# Nanobody substitutions against a protein adenylyltransferase

The target was a protein adenylyltransferase from Eubacteriales: MFSKYDVYTTVQSMYCYPDTDVLINKLDIRDKAELKQAEEEFTAVKQMALLQEPIKGRFTKTHLFRIHRFLFEDVYPFAGHIRKEQISKGDTMFYPPDLIDRELERVFKTIHSKKLLAEQDEEKRIQNLSQTMAELNIIHPFREGNGRSTRELIRCMALEYGLHINWGNTDRETLINAAIAAVDDDMAFCDVLRQCIEKKDT

The starting nanobody, numbered sequentially along its chain, was: QVQLVESGGGLVRTGGSLRLSCAASGSDTDILMAKWYRQAPGLQREWIATILFTGFKHYASSVEGRFTGSRENEETVYLYLNNLEPEDTAVYYCEVFILSTTQYYWGQGTQVTVSS

Modelled complex:
């Protein structure tokens, strides 16, 4: 998903080539449509590798950064780094850059302090996944690749419950609508999560 | 253990052609992504081409139209260098991303020298 964010200044984005809305990239691509296609191709390779071997971690901000770096390191210099400019999408304004680190710490601390991963009730497990997904969505810590990196972290979190998510069971429109609803309702991802859970280890 | 062997370099006249080869050997050496780089003396290493297992290919503008990457099989990729010029003189490197290890591996490089 490519360069869908609005920047709130008339100043050139620090992440784009001069006088363009094309993200600076490691492929030297200056055409927006070409970069979108290349990014999708490169990330598909990395997603295939993650299906075989997920990135192991302790559900911390560093775990999320490692996922994002892995997915995007061949395409973007900002891979694995939180953004330094304000972004929005539609009517949703995401967290200011100077608050991102603190809010990520809070979200991941909650996973451990409230022992969310120890939950045994399946409905509460789905609610924990939706809550975490909704919180990461509104923070939107990266300049690009927030959806894919968040979904991979949530897939890893579901694996701790023995739940196997296939994000291919939903579509982009359904995910976008859930993300919009999740701004005001942290349970908004529950239905898409139920749709995408294919296999349970019981 | 994965071993990566580059070959096909050499001395060629201006306007000539070469085929570089990058072959992975060992257990389960399926290449998902191959990147070609080159480094002329005193210069920084320059990315020139990427070939993905899907058939997707992308080239640096400095070589587009003259160089063509291809995937021979799961373990071997080629880079065809055509219409070579003295400015193409460099050590050429292959970097591969291997499915079974989810790691990147570099070859030792192969010298290409283009004479007038």
């Amino acid at each position: 998903m490519f360069s869908k964010y609005d920047v709130y200044t008339t100043v050139q984005s620090m992440y784009c080539y001069p006088d363009t809305d094309v993200l600076i990239n490691k492929l030297d691509i200056r055409d927006k449509a070409e970069l979108k296609q290349a990014e999708e191709e490169f990330t598909a390779v990395k997603q295939m590798a993650l299906l075989q071997e997920p990135i192991k971690g302790r559900f911390t901000k560093t775990h999320l950064f490692r996922i994002h770096r892995f997915l995007f390191e061949d395409v973007y210099p900002f891979a694995g780094h939180i953004r330094k400019e304000q972004i929005s999408k539609g009517d949703t304004m995401f967290y200011p850059p100077d608050l991102i680190d603190r809010e990520l710490e809070r979200v991941f601390k909650t996973i451990h302090s409230k022992k969310l991963l120890a939950e045994q009730d399946e409905e509460k497990r789905i609610q924990n996944l939706s809550q975490t997904m909704a919180e990461l969505n509104i923070i939107h810590p990266f300049r690009e690749g927030n959806g894919r990196s968040t979904r991979e972290l949530i897939r890893c979190m579901a694996l701790e419950y023995g739940l196997h998510i296939n994000w291919g069971n939903t579509d982009r429109e359904t995910l976008i609508n859930a993300a919009i609803a999740a701004v005001d309702d942290d349970m908004a991802f529950c239905d898409v999560l139920r749709q995408c859970i294919e296999k349970k280890d019981t | 253990q994965v071993q990566l062997v580059e070959s096909g370099g050499g001395l060629v006249r201006t306007g000539g052609s070469l085929r570089l080869s990058c072959a992975a050997s060992g257990s389960d050496t399926d290449i998902l992504m191959a990147k070609w780089y080159r480094q002329a003396p005193g210069l920084q290493r320059e990315w020139i081409a990427t070939i993905l297992f899907t058939g997707f290919k992308h080239y640096a503008s400095s070589v587009e139209g003259r160089f063509t990457g291809s995937r021979e099989n799961e373990e071997t990729v080629y880079l065809y260098l055509n219409n070579l010029e003295p400015e193409d003189t460099a050590v050429y490197y292959c970097e591969v991303f291997i499915l079974s290890t989810t790691q990147y591996y570099w070859g030792q490089g192969t010298q290409v020298t283009v004479s007038s």

All structures and binding outcomes here were computed, not measured.

## The CDR3 and CDR2 contacts

Swapping in Phe97→Gly + Thr102→Leu left a far weaker predicted binder than the incumbent, the starting design. In CDR3, Phe97 had rested against the target's Lys46, Ala49 and Phe70, and Thr102 against Ala49. The variant could not be placed reliably on the target. Glycine removes the whole ring, a plausible cause, though the bulkier leucine may also have contributed.

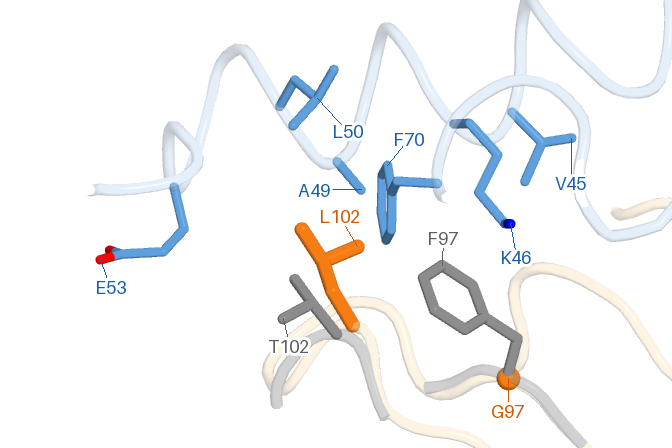
Phe97→Gly + Thr102→Leu, overlaid on the earlier pose, with old side chains gray, new ones orange and target residues, including Lys46, Ala49 and Phe70, blue. Throughout, dashed lines are the polar contacts of just the one model drawn; the text follows the consensus of the predictions, so the two can differ.

The modelled interaction of the Leu52→Asn + Phe56→Gln variant lost much of the incumbent's strength. In CDR2, Leu52 had covered the target's Glu41, Phe42 and Val45, while Phe56 lay along Gln37, Ala38 and Glu41. No dependable pose emerged. Polar amides were probably poor replacements for nonpolar side chains on this helical surface.

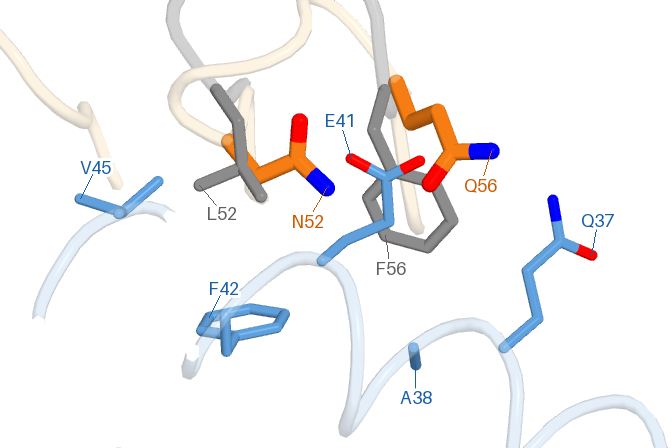
Leu52→Asn + Phe56→Gln, overlaid on the earlier pose beside target Gln37, Ala38, Glu41, Phe42 and Val45.

The Phe56→Tyr + Thr102→Ala form was predicted to grip the target more tightly, and became the incumbent. Tyr56 kept the old ring's contacts and also reached the target's Phe42. Ala102 met target Phe70 instead of Ala49, which the binder's Leu99 now touched. The binder's Tyr104 lost a hydrogen bond to target Glu73, and its Lys35 lost some packing against Asp74. Better nonpolar fit may have outweighed these losses, but neither substitution could be credited alone.

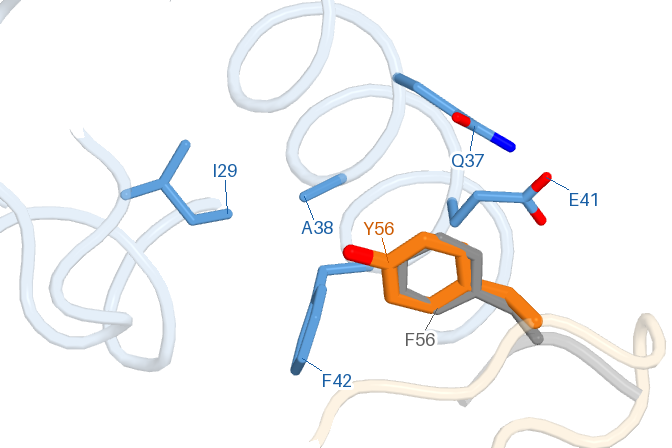
Phe56→Tyr beside target Gln37, Ala38, Glu41 and Phe42.

With Thr50→Asn + Leu99→Pro, predicted binding came out far weaker than for the incumbent. Asn50 touched the target's Phe42, as threonine had. Leu99 had spanned target Met48, Ala49 and Gln52, but proline reached only Ala49. Its short ring also constrains the backbone, so it may have altered CDR3 as well as reducing coverage.

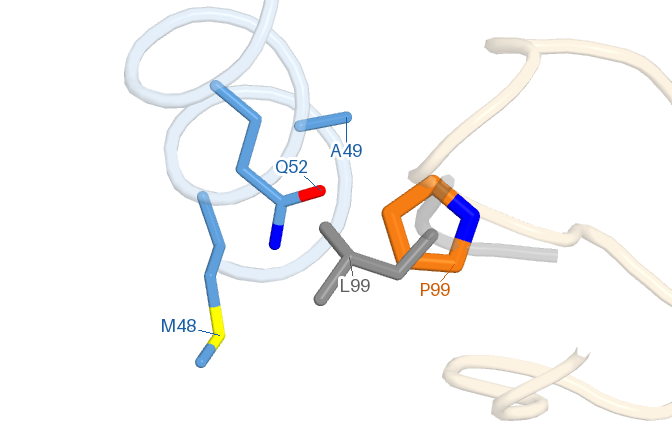
Leu99→Pro beside target Met48, Ala49 and Gln52.

## The surface around target Val45 and Met48

Swapping in Leu32→Phe + Tyr104→Lys gave a much weaker predicted binder, with no trustworthy pose. Leu32, in CDR1, had sat against the target's Val45 and Met48, and Tyr104 had hydrogen-bonded to Lys46 and Asp74. A rigid ring may fit leucine's space poorly. Lysine could in principle pair with Asp74, but would also bring positive charge near Lys46.

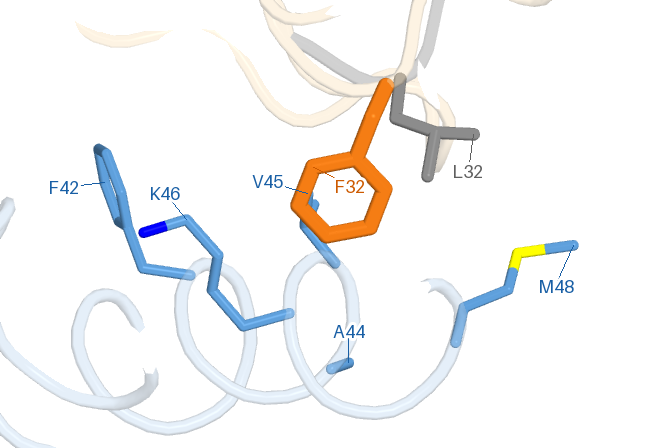
Leu32→Phe, overlaid on the earlier pose near target Val45 and Met48.

The computed interaction of the Thr54→His + Leu99→His variant fell far below the incumbent's. His54 preserved threonine's hydrogen bond to the target's Glu41 and added packing there. His99 touched target Met48 and hydrogen-bonded to Gln52, but gave up Ala49, while the binder's Ala102 lost target Phe70. The new polar contact apparently did not repay the lost nonpolar ones, although these changes hardly explained so large a drop.

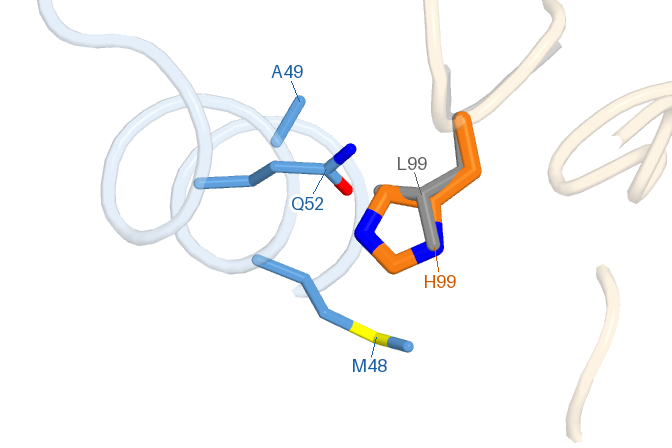
Leu99→His beside target Met48, Ala49 and Gln52.

The Phe53→Leu + Leu99→Gln form held the target less tightly in the model. Phe53 had touched the target's Val45 and Met48, whereas leucine kept only Met48. Gln99 traded leucine's packing for a hydrogen bond to target Gln52. The binder's Leu32 also lost Met48, and its Met33 and Phe97 lost Val45. An exposed hydrogen bond often gains little, because water offers the same partnership.

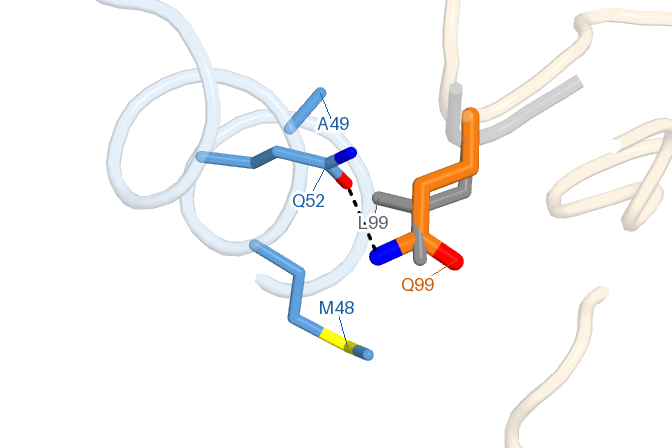
Leu99→Gln beside target Met48, Ala49 and Gln52.

With Leu32→Arg + Ser100→Val, binding was predicted to be weaker than for the incumbent. Arg32 only grazed the target's Val45 and Met48, where leucine had packed, and the binder's Tyr56 lost target Gln37. Position 100 merely brushed target Gln52 before and after. The likelier cause was therefore the charged arginine facing a nonpolar patch.

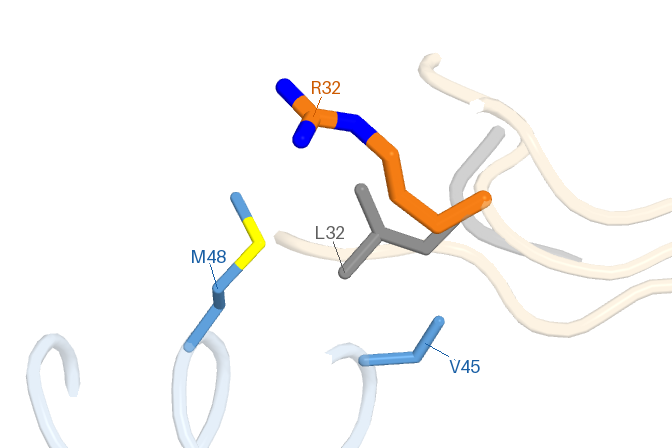
Leu32→Arg beside target Val45 and Met48.

## The target's Leu27 loop and neighbouring helix

Swapping in Phe53→Val + His58→Met produced a stronger predicted binder, which became the incumbent. Val53 kept the target's Met48 but not Val45. His58 had touched target Leu27 and Ile29 and hydrogen-bonded to the Leu27 backbone, whereas Met58 lay against Leu27 and Phe42. Meanwhile the binder's Tyr56 lost Phe42 and its Leu99 lost Met48. Flexible, nonpolar methionine may suit the space between loop and helix, but its effect was not separated from valine's.

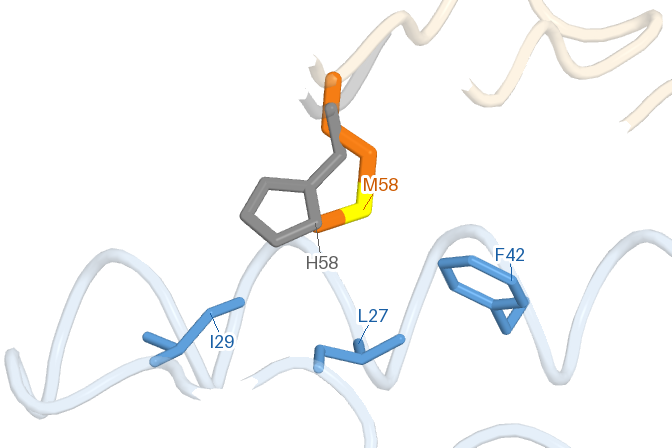
His58→Met beside target Leu27, Ile29 and Phe42.

The modelled interaction of the Leu32→Phe + Tyr56→His variant was far weaker than the incumbent's, and its pose was uncertain. Leu32's fit against the target's Val45 and Met48 was again exchanged for a ring, while a smaller, more polar ring replaced Tyr56 along Gln37, Ala38 and Glu41. Both variants containing Phe32 had fared badly, casting suspicion on it without clearing histidine.

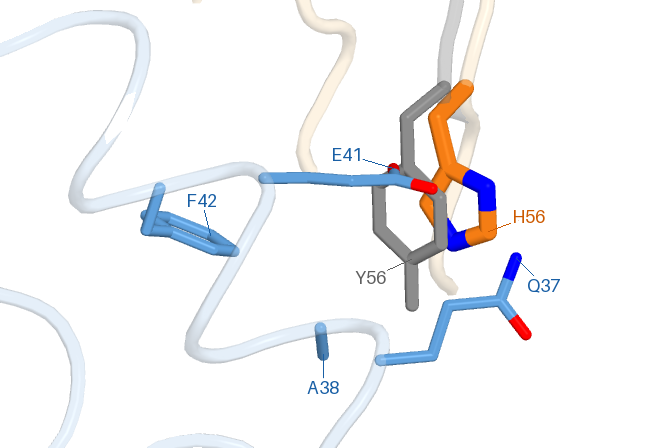
Tyr56→His beside target Gln37, Ala38, Glu41 and Phe42.

The Met58→Val + Tyr104→Leu form was predicted to grip less tightly. Val58 retained the target's Leu27 and Phe42 and added Ile29, and the binder's Trp47 and Ser61 gained contacts with that loop. Leu104, however, made no lasting contact, forfeiting tyrosine's hydrogen bonds to target Lys46 and Asp74. Packing on target Val45 and Met48 also thinned. The loop contacts seemingly could not make up for these losses.

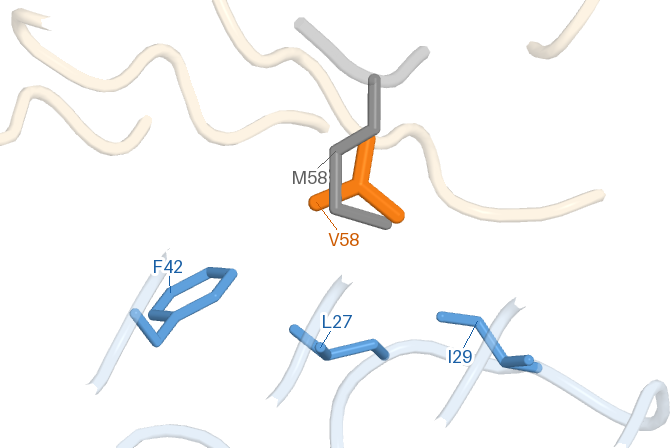
Met58→Val beside target Leu27, Ile29 and Phe42.

## The hydrophobic centre and its edges

With Val53→Leu + Phe97→Val, computed binding came out far weaker than for the incumbent. Leu53 scarcely reached the target's Met48, which valine had packed against. Phe97 had bridged target Val45, Lys46, Ala49 and Phe70, but Val97 only skimmed Lys46. As with glycine earlier, the result suggested that a small side chain could not fill this space.

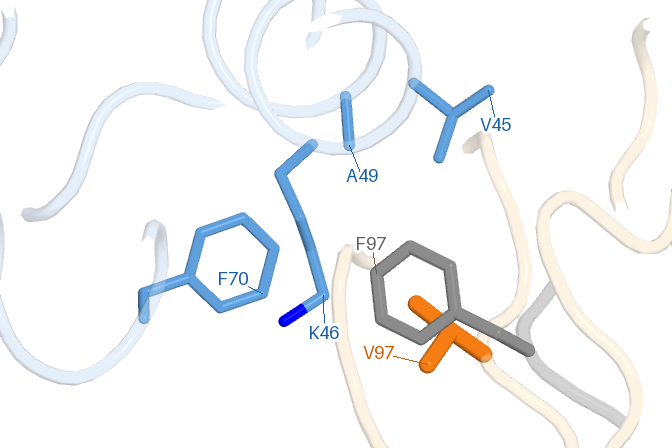
Phe97→Val beside target Val45, Lys46, Ala49 and Phe70.

Swapping in Leu32→Tyr + Phe97→Tyr left a far weaker predicted binder. Tyr32 still touched the target's Val45 and Met48, while Tyr97 kept Ala49 and Phe70 but lost Val45 and Lys46. The binder's Met33, Val53 and Ala102 lost contacts too. The added hydroxyl at 97 or the added bulk at 32 may have displaced neighbouring side chains from the target.

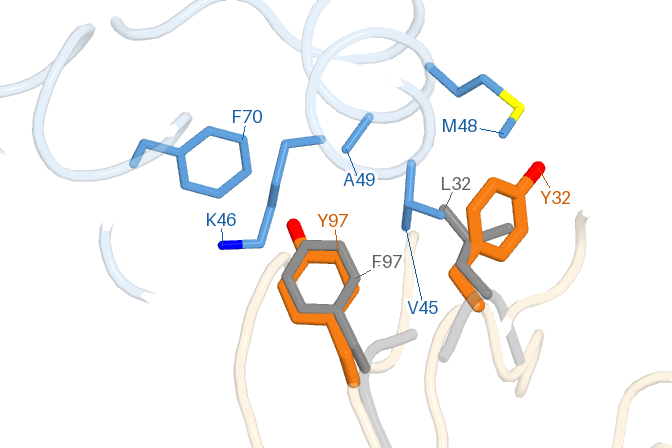
Leu32→Tyr + Phe97→Tyr beside target Val45, Lys46, Met48, Ala49 and Phe70.

The interaction of the Leu52→Phe + Tyr56→Asp variant was predicted to lose a great deal of strength, and no convincing pose was found. Both original residues had packed against the target's Glu41. Aspartate removed a broad ring and would put negative charge near that glutamate, while phenylalanine may have crowded leucine's site beside target Phe42 and Val45.

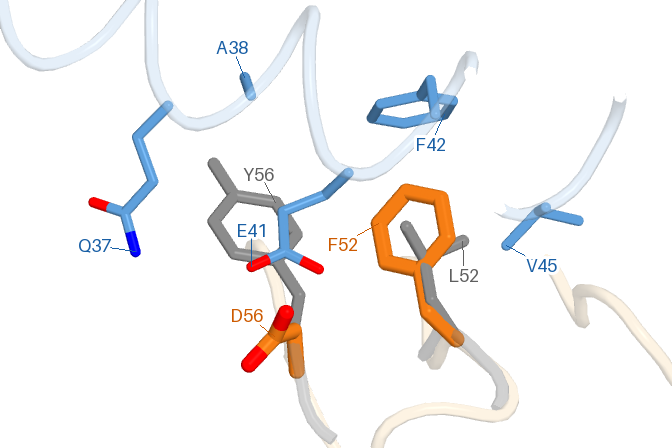
Leu52→Phe + Tyr56→Asp, overlaid on the earlier pose beside target Gln37, Ala38, Glu41, Phe42 and Val45.

The Leu52→Arg + Ala102→Tyr form gripped far less tightly in the model and also lacked a reliable pose. Arginine might have paired with the target's Glu41, but it replaced a leucine that also covered nonpolar Phe42 and Val45. Tyrosine demanded much more room than Ala102 had occupied against target Phe70. Either mismatch could have been enough.

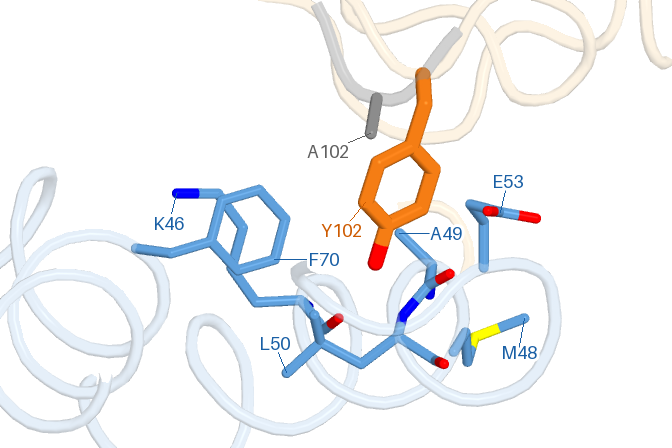
Ala102→Tyr, overlaid on the earlier pose near target Ala49 and Phe70.

With Met33→Val + Leu99→Ile, predicted binding fell far below the incumbent's. Ile99 preserved leucine's contacts with the target's Ala49 and Gln52. Met33 had stretched across target Phe42, Val45 and Asp74, whereas valine just brushed Val45. The binder's Phe97 also lost Val45, and its Tyr104 lost the hydrogen bond to Lys46. The contacts pointed to methionine's reach as the more important loss.

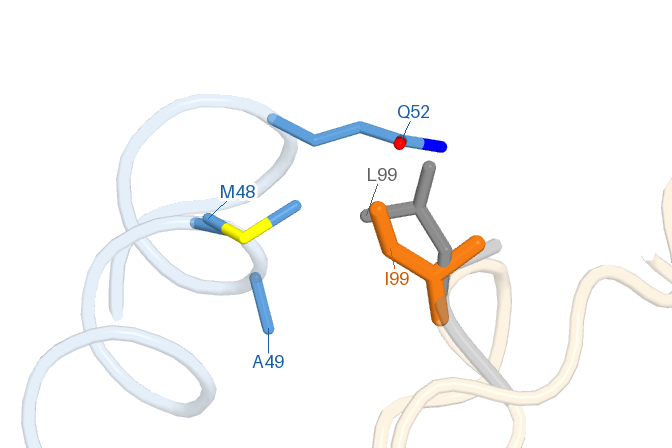
Leu99→Ile beside target Met48, Ala49 and Gln52.

Swapping in Thr50→Ser + Leu52→Val made a weaker predicted binder. Each substitution removed a carbon. Ser50 hardly reached the target's Phe42, where threonine had packed, and Val52 lost Phe42 and only skimmed Glu41 and Val45. The binder's Met33 also lost target Asp74, and its Tyr104 the bond to Lys46. Even modest shortening appeared to loosen the fit.

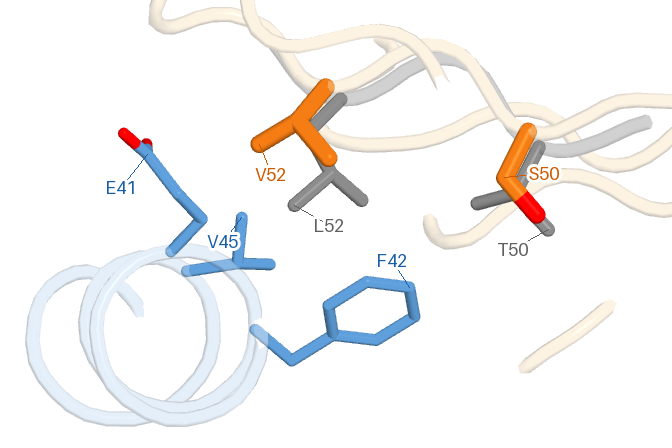
Thr50→Ser + Leu52→Val beside target Glu41, Phe42 and Val45.

## The complex as a whole

The best design carried Phe53→Val + Phe56→Tyr + His58→Met + Thr102→Ala. It was predicted to bind far more strongly than the starting nanobody, with a confidently modelled interface.

Its sequence was: QVQLVESGGGLVRTGGSLRLSCAASGSDTDILMAKWYRQAPGLQREWIATILVTGYKMYASSVEGRFTGSRENEETVYLYLNNLEPEDTAVYYCEVFILSTAQYYWGQGTQVTVSS

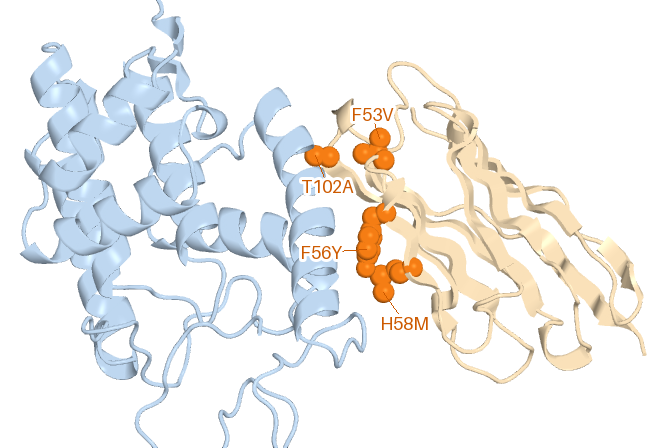
The final complex, with the target pale blue, the binder pale orange and side chains that differ from the start as orange spheres.

The predictions favored closely fitted nonpolar coverage of the target's helical surface at Phe42, Val45, Met48, Ala49 and Phe70. The binder supplied this through phenylalanine at 97, long methionine at 33, leucines at 32, 52 and 99, and threonine at 50. Because substitutions were always paired, preferences at individual positions remained inferences.

Around that centre, the predictions favored an aromatic ring at binder position 56 along target Gln37, Ala38 and Glu41, methionine at 58 between target Leu27 and Phe42, and compact side chains at 53 and 102. The binder's polar anchors were Thr54, hydrogen-bonded to target Glu41; Tyr104, hydrogen-bonded to target Lys46 and Asp74; and Lys35, in a salt bridge with Asp74.

The changes to avoid, on these predictions, were shortening binder positions 33, 50, 52 or 97, adding bulk at 32, 52 or 102, and replacing Tyr104. Polar or charged replacements for the central nonpolar residues were also disfavored, even when they formed a new hydrogen bond.